User: A tryptophan follows two adjacent cysteines in a loop of my target, a bacterial YdeI/OmpD-associated family protein. What makes a minibinder better against this site?

Target sequence: MNKKGILPTALHEIPKDIEKVLMLDENLLSKWNALTPLARNEWVCWITITKKDETRQAHIDRMREELLEGKKRPCCWPGCPHRRENAKKWLKNS

Starting binder: GPVSEKDLKKMIALTEKSHKEVLKLVSPEDRKMVLDQQGLVLDYFKEAIKQGGNRNAFEDALEAAEQSKAFLERELGKKLDEPFAELLAFARSQ

Computed backbone of the complex, before any changes:
């Protein structure tokens, strides 16, 4: 948990724009912290893999809405591609 | 309360069974996609074991299994109720 009370993801560091959104709404932060580290990583990866700022912001907005609705991971997404190598390491070292 | 490690290991075995049944229904070019989804779901159940069967971690794994079914149904254009029936019935009963 960082000094703002935000729990980390399994792989990706949480960027400042996502941190700011999480800190502005206590209910949203509660939903974020109730996720597993794997689920938190899916949201950060899904947001940061985008190339355009407007798409990134749309994904941040969608994360906020869906977490508040009780969803735990982004829909229709095949999963973080970066974890495949690190997942193997993570499972062995855990 | 928490889900037992024995039950989570059964869900791991059933996840493998479900995706093996899906592999019987697909052409070789779709095999990697099915195996990647299997790995994703297995990671969530293994995380739940690591967290001592924590209710929240188990619920994430169940949702990951349901999303794997839905994602594969969409990509393959097939109903996959039968391949996933035993896994989802057992997991939902926990």
């Amino acid at each position: 948990m960082n000094k703002k009370g935000i729990l980390p993801t399994a792989l990706h560091e949480i960027p400042k724009d996502i941190e700011k959104v999480l800190m502005l709404d206590e209910n949203l932060l509660s939903k974020w912290n109730a996720l597993t580290p794997l689920a938190r990583n899916e949201w950060v990866c899904w947001i940061t893999i985008t190339k355009k700022d407007e798409t990134r912001q749309a994904h941040i907005d969608r994360m906020r809405e869906e977490l508040l609705e009780g969803k735990k991971r982004p829909c229709c997404w095949p999963g973080c591609p970066h974890r495949r190598e690190n997942a193997k390491k993570w499972l062995k070292n855990s | 309360g928490p889900v037992s490690e024995k039950d989570l290991k059964k869900m791991i075995a059933l996840t493998e069974k479900s995706h093996k049944e899906v592999l019987k229904l697909v052409s070789p070019e779709d095999r990697k996609m099915v195996l990647d989804q299997q790995g994703l779901v297995l990671d969530y159940f293994k995380e739940a074991i690591k967290q001592g069967g924590n209710r929240n971690a188990f619920e994430d794994a169940l949702e990951a299994a349901e999303q794997s079914k839905a994602f594969l149904e969409r990509e393959l254009g097939k109903k996959l109720d039968e391949p996933f029936a035993e896994l989802l019935a057992f997991a939902r009963s926990q």

Model: Every structure and outcome here comes from prediction, with no affinity measured. Each candidate is compared with the reference, the best design so far, which is initially your starting binder.

User: What happens on changing binder aspartate 43 to methionine?

Model: Asp43, in helix 2, has no assignable partner, because the starting binder cannot be placed reliably on the target. The calculation disfavors the mutation. Placement stays uncertain, so contacts cannot explain the cost of losing this charge.

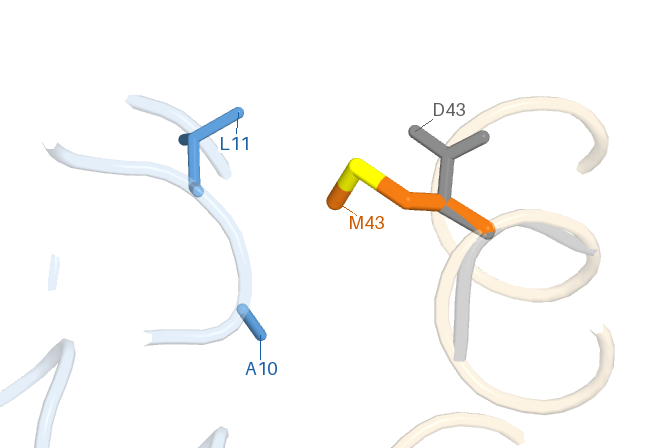
Binder aspartate 43 to methionine, with the old binder laid onto the new pose: old side chain gray, new one orange, and target Ala10 and Leu11 blue. Dashes in these pictures mark polar contacts in a single prediction; the text follows the consensus of the predictions, so the two can differ.

User: And tyrosine 44 to arginine?

Model: The partners of Tyr44, next along helix 2, are equally uncertain. This candidate is also disfavored. It trades an aromatic ring for a positive charge and still has no dependable pose.

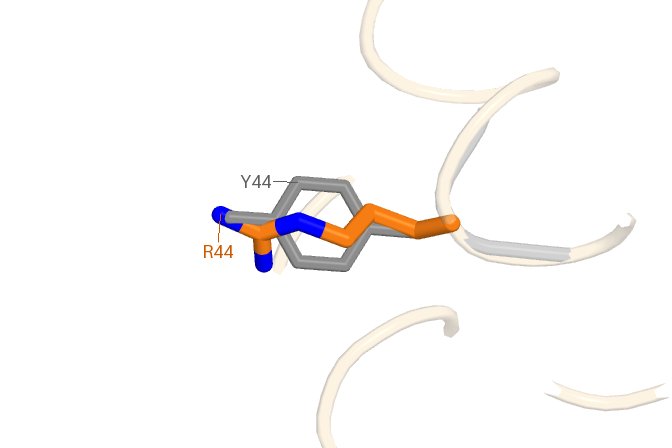
Binder tyrosine 44 to arginine, with the old binder overlaid on the new pose.

User: What about aspartate 36 to tyrosine, glutamine 37 to isoleucine and phenylalanine 71 to leucine together?

Model: The first two lie in helix 2 and the third in helix 3, all without trustworthy contacts. The set is disfavored by the calculation. Docking remains unresolved, and no single mutation can be blamed.

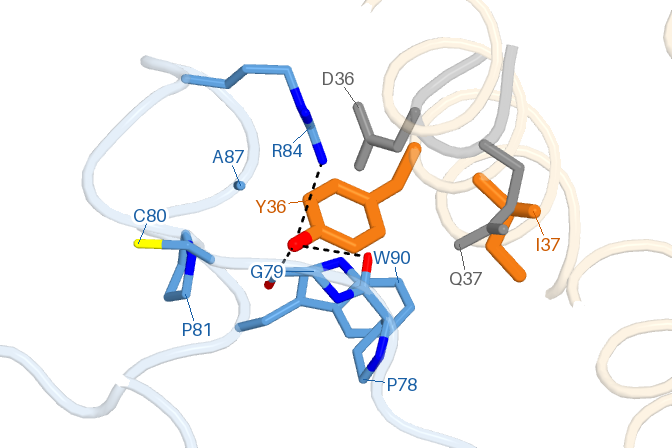
Binder aspartate 36 to tyrosine and glutamine 37 to isoleucine, with target residues including Pro78, Arg84 and Trp90.

User: How does lysine 79 to serine fare?

Model: Lys79 sits in a binder loop, with no established partner. The calculation is essentially indifferent, so the starting binder remains the reference. The serine makes no consistent contact with the target.

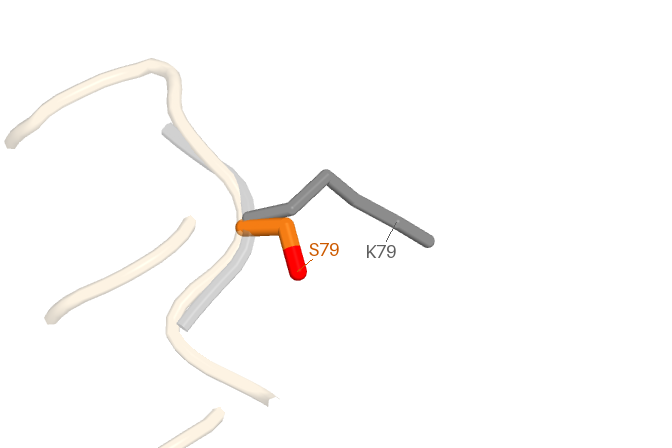
Binder lysine 79 to serine, with the old binder overlaid on the new pose.

User: Suppose we combine phenylalanine 58 to leucine, glutamate 59 to aspartate and alanine 70 to lysine.

Model: All three are in helix 3, their contacts undefined. The calculation favors this candidate, and it becomes the reference. The binder now has a credible pose, in which Asp59 grazes target Lys72, while Leu58 and Lys70 have no lasting partners. Such sparse contacts do not explain the gain, and the credit belongs to the trio as a whole.

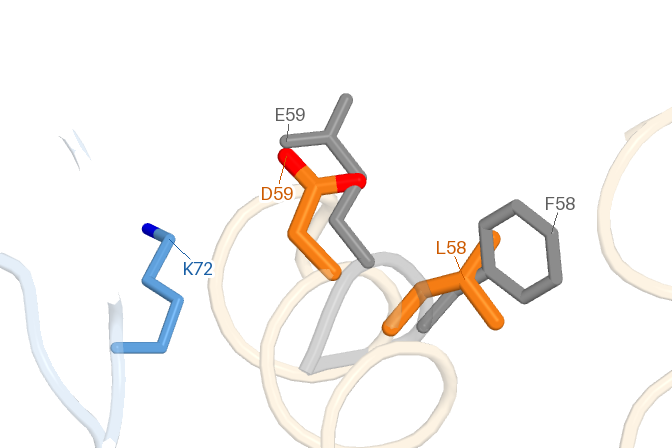
Binder glutamate 59 to aspartate and phenylalanine 58 to leucine, with target Lys72.

User: From there, what does glutamine 67 to asparagine do?

Model: Gln67, in helix 3, rests against target Arg73 and Cys75. Shortening it is disfavored, and the pose becomes uncertain again. Asparagine keeps the amide but is one carbon shorter, which suggests that reach to this target loop matters.

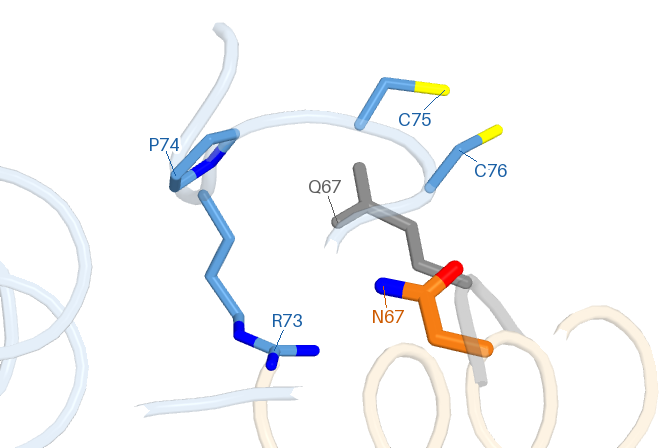
Binder glutamine 67 to asparagine, with target Arg73, Pro74, Cys75 and Cys76.

User: And glutamine 67 to tyrosine?

Model: This replaces the same glutamine beside target Arg73 and Cys75. The calculation strongly disfavors it, and no reliable pose emerges. With both a shorter amide and a bulky ring losing out, the site probably suits glutamine's combination of length and slenderness.

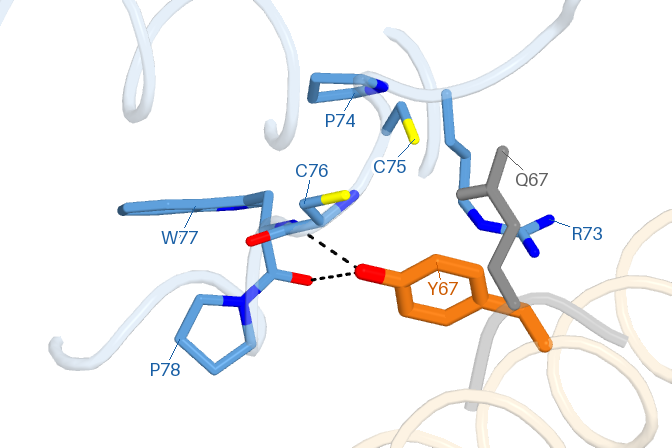
Binder glutamine 67 to tyrosine, with the target loop from Arg73 to Pro78.

User: What about lysine 32 to glutamate?

Model: Lys32, in helix 2, has no persistent contact with the target. The charge reversal is strongly favored and joins the reference. Glu32 has no steady partner in this candidate either, so direct contacts do not account for the result. One plausible reason is longer-range electrostatics: this part of the target is rich in lysine and arginine, which would repel a lysine and attract a glutamate.

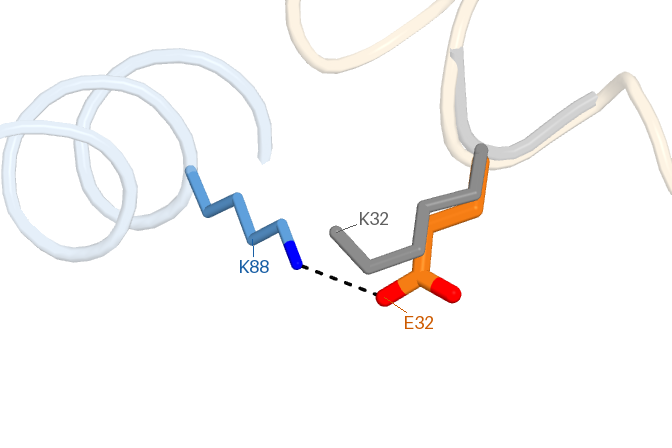
Binder lysine 32 to glutamate, with target Lys88.

User: With Glu32 in place, how does glutamine 67 to asparagine fare?

Model: Binder Gln67 still lies against target Arg73 and Cys75. Here the mutation is strongly disfavored. Asn67 keeps the contact with Cys75 but loses Arg73, supporting the idea that it is too short to span both.

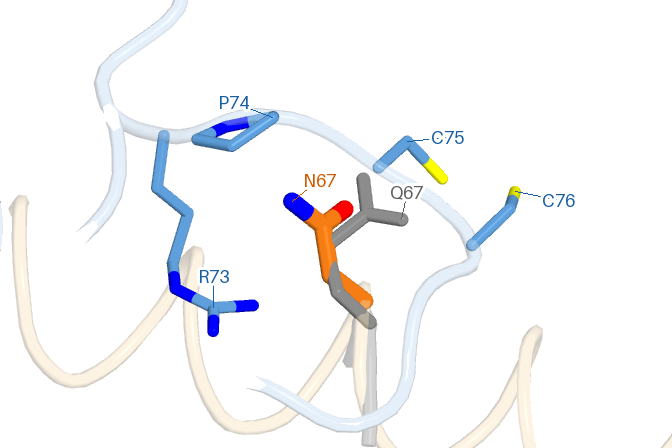
Binder glutamine 67 to asparagine, with the target loop from Arg73 to Cys76.

User: Consider glutamate 16 to glutamine, glutamine 37 to tyrosine and glutamate 47 to histidine together.

Model: Glu16, in helix 1, has no regular partner. In helix 2, Gln37 hydrogen-bonds to the backbone of target Pro78, and Glu47 leans on target Thr36 and Leu38. The calculation heavily disfavors the combination, which can no longer be placed with confidence. Disturbed contacts or the loss of two negative charges could be responsible, but the effects cannot be separated.

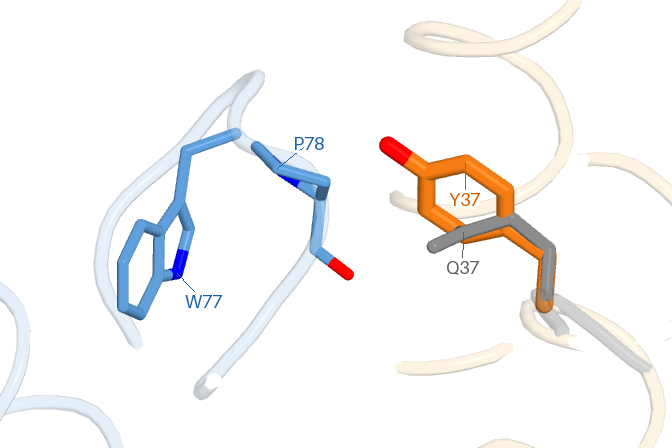
Binder glutamine 37 to tyrosine, with the candidate laid onto the reference pose beside target Trp77 and Pro78.

User: What about glutamate 47 to aspartate alone?

Model: Binder Glu47 meets both Thr36 and Leu38 on the target. Its replacement is disfavored by a wide margin. Asp47 retains only Leu38, although binder Asp59 now settles against target Lys72. Since the charge is unchanged, lost reach is the likely cause.

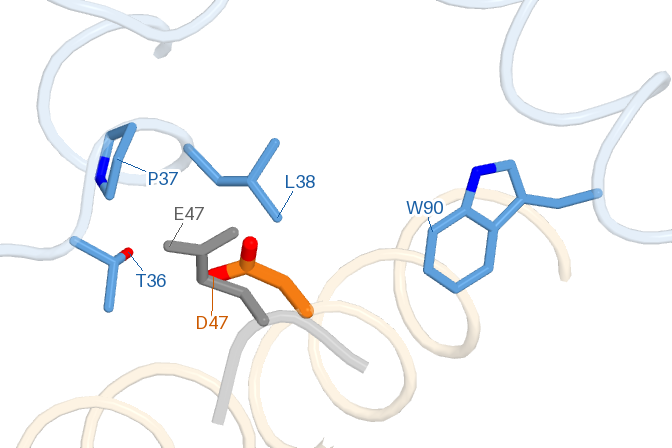
Binder glutamate 47 to aspartate, with target Thr36, Pro37, Leu38 and Trp90.

User: And asparagine 56 to aspartate?

Model: Asn56, in helix 3, sits against target Ala34. The calculation strongly disfavors this mutation. Asp56 touches the same alanine, so the contacts offer no explanation. A charge may be harder to accommodate there than a neutral amide, even on a positively charged target.

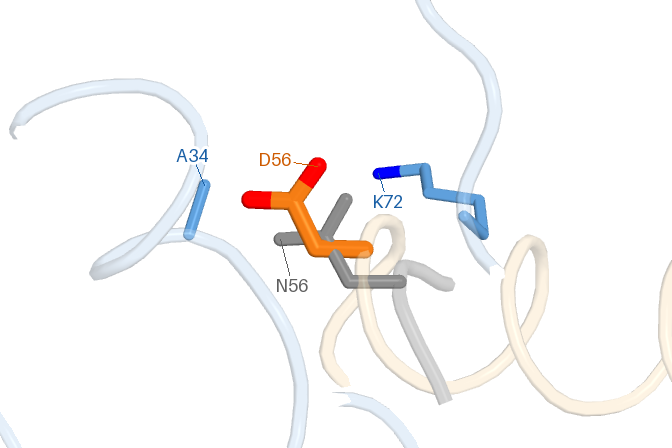
Binder asparagine 56 to aspartate, with target Ala34 and Lys72.

User: How about alanine 64 to aspartate?

Model: Ala64, in helix 3, just brushes target Arg73. The candidate is sharply disfavored and has no dependable pose. Although aspartate can pair with arginine, this spot may lack room for a larger, charged group.

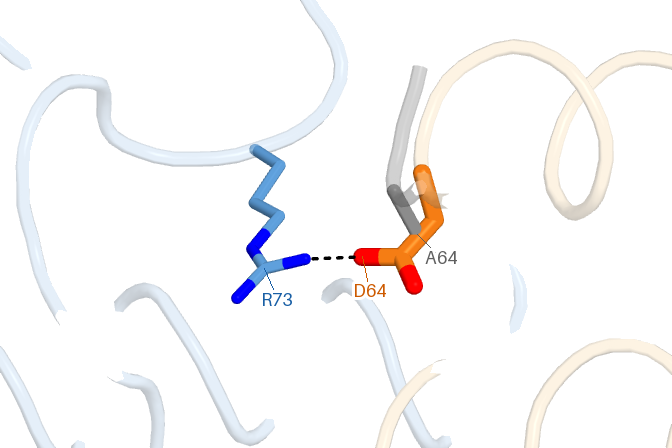
Binder alanine 64 to aspartate, with target Arg73.

User: What does leucine 40 to phenylalanine do?

Model: Leu40, in helix 2, lightly contacts target Glu42, Arg73, Pro78 and Gly79. The calculation strongly disfavors the swap. Phe40 presses against target Glu42, Gly79 and Arg84, but binder Tyr44, Glu47 and Glu63 lose their packing with target Ala39, Thr36 and Lys71, respectively. The ring seems to gain local contact by displacing the rest of the interface.

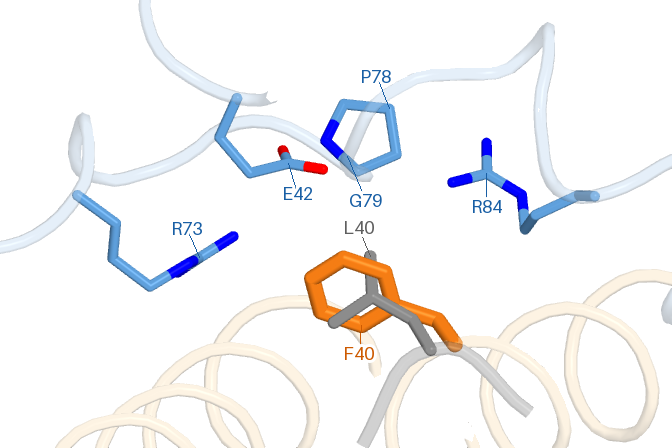
Binder leucine 40 to phenylalanine, with target Glu42, Arg73, Pro78, Gly79 and Arg84.

User: And leucine 40 to tyrosine?

Model: The starting point is the same lightly touching leucine. Tyrosine is strongly disfavored too. It lies against target Glu42, Arg73, Gly79 and Arg84 and hydrogen-bonds to Arg73. Binder Asn56 gains hydrogen bonds to target Lys72 and the Ala34 backbone, and binder Glu63 meets target Arg73.

However, binder Tyr44 and Glu47 again lose target Ala39 and Thr36, and binder Asp60 loses its hydrogen bond to the Thr36 backbone. Both rings disturb the same patch, which apparently matters more than the added contacts.

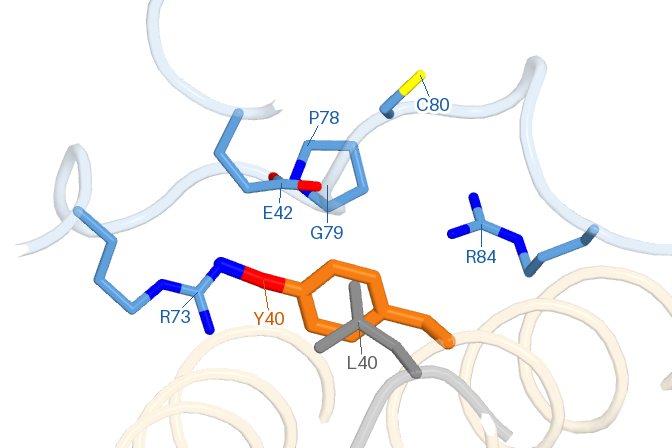
Binder leucine 40 to tyrosine, with target residues including Glu42, Arg73, Gly79 and Arg84.

User: What about aspartate 60 to glutamate?

Model: Asp60, in helix 3, contacts target Leu35, Thr36 and Lys72, with hydrogen bonds to the Thr36 side chain and backbone and a salt bridge to Lys72. The longer acid is favored by the calculation, and this candidate becomes the reference.

Glu60 keeps the Thr36 hydrogen bonds and touches target Ala39 and Lys72, giving up Leu35 and the salt bridge. Binder Tyr44 and Ala64 now pack against target Arg73. The extra carbon may let the helices settle better while preserving the hold on Thr36.

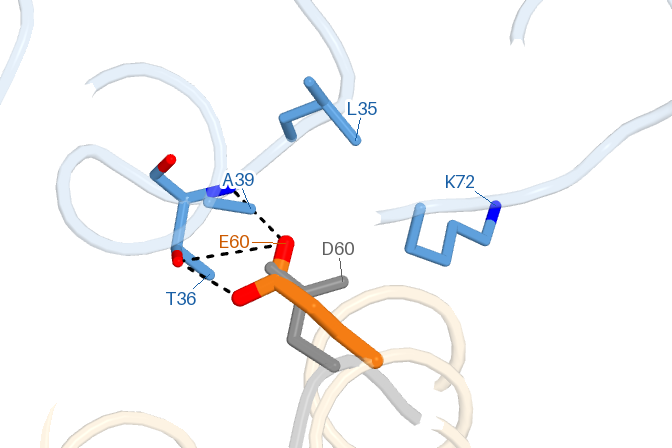
Binder aspartate 60 to glutamate, with target Leu35, Thr36, Ala39 and Lys72.

User: Which design is best overall?

Model: The Glu60 candidate, which also carries Glu32, Leu58, Asp59 and Lys70. It is strongly favored over the start, and its interface is predicted with confidence.

Final binder: GPVSEKDLKKMIALTEKSHKEVLKLVSPEDREMVLDQQGLVLDYFKEAIKQGGNRNALDEALEAAEQSKKFLERELGKKLDEPFAELLAFARSQ

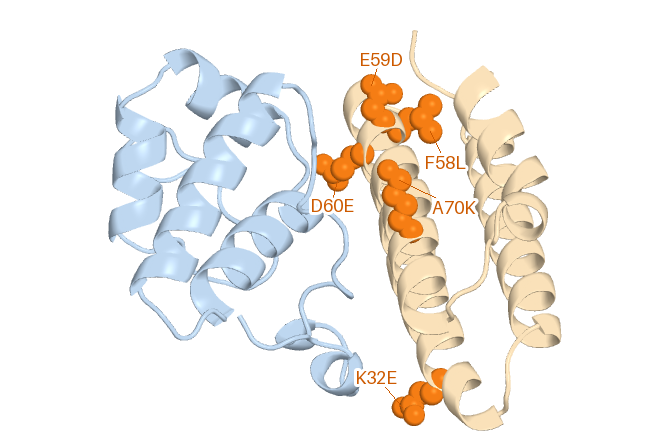
The final complex, with the target pale blue, the binder pale orange and side chains that differ from the start as orange spheres.

User: So what does this target want from a binder?

Model: The predictions favor two helices presenting well-placed acids to a basic surface. In the final model, helix 2 residues Glu32, Asp36 and Asp43 form salt bridges with target Lys89, Arg84 and Arg83, respectively. Binder Tyr44, Glu63, Ala64 and Gln67 surround target Arg73. Binder Met33 covers target Trp90, binder Phe71 rests on target Trp77 and Pro78, and binder Gln37 and Arg74 hydrogen-bond to the target loop's backbone. Several of these roles rest on the modelled structure alone.

The single mutations give firmer guidance. On the binder, the predictions favor glutamate over lysine at 32, glutamate over aspartate at 47 and 60 beside target Thr36, and glutamine at 67. They disfavor aromatic rings in place of Leu40 or Gln67, a shorter amide at 67, and aspartate in place of neutral Asn56 or small Ala64. Negative charge appears to help only where its position and reach suit the target.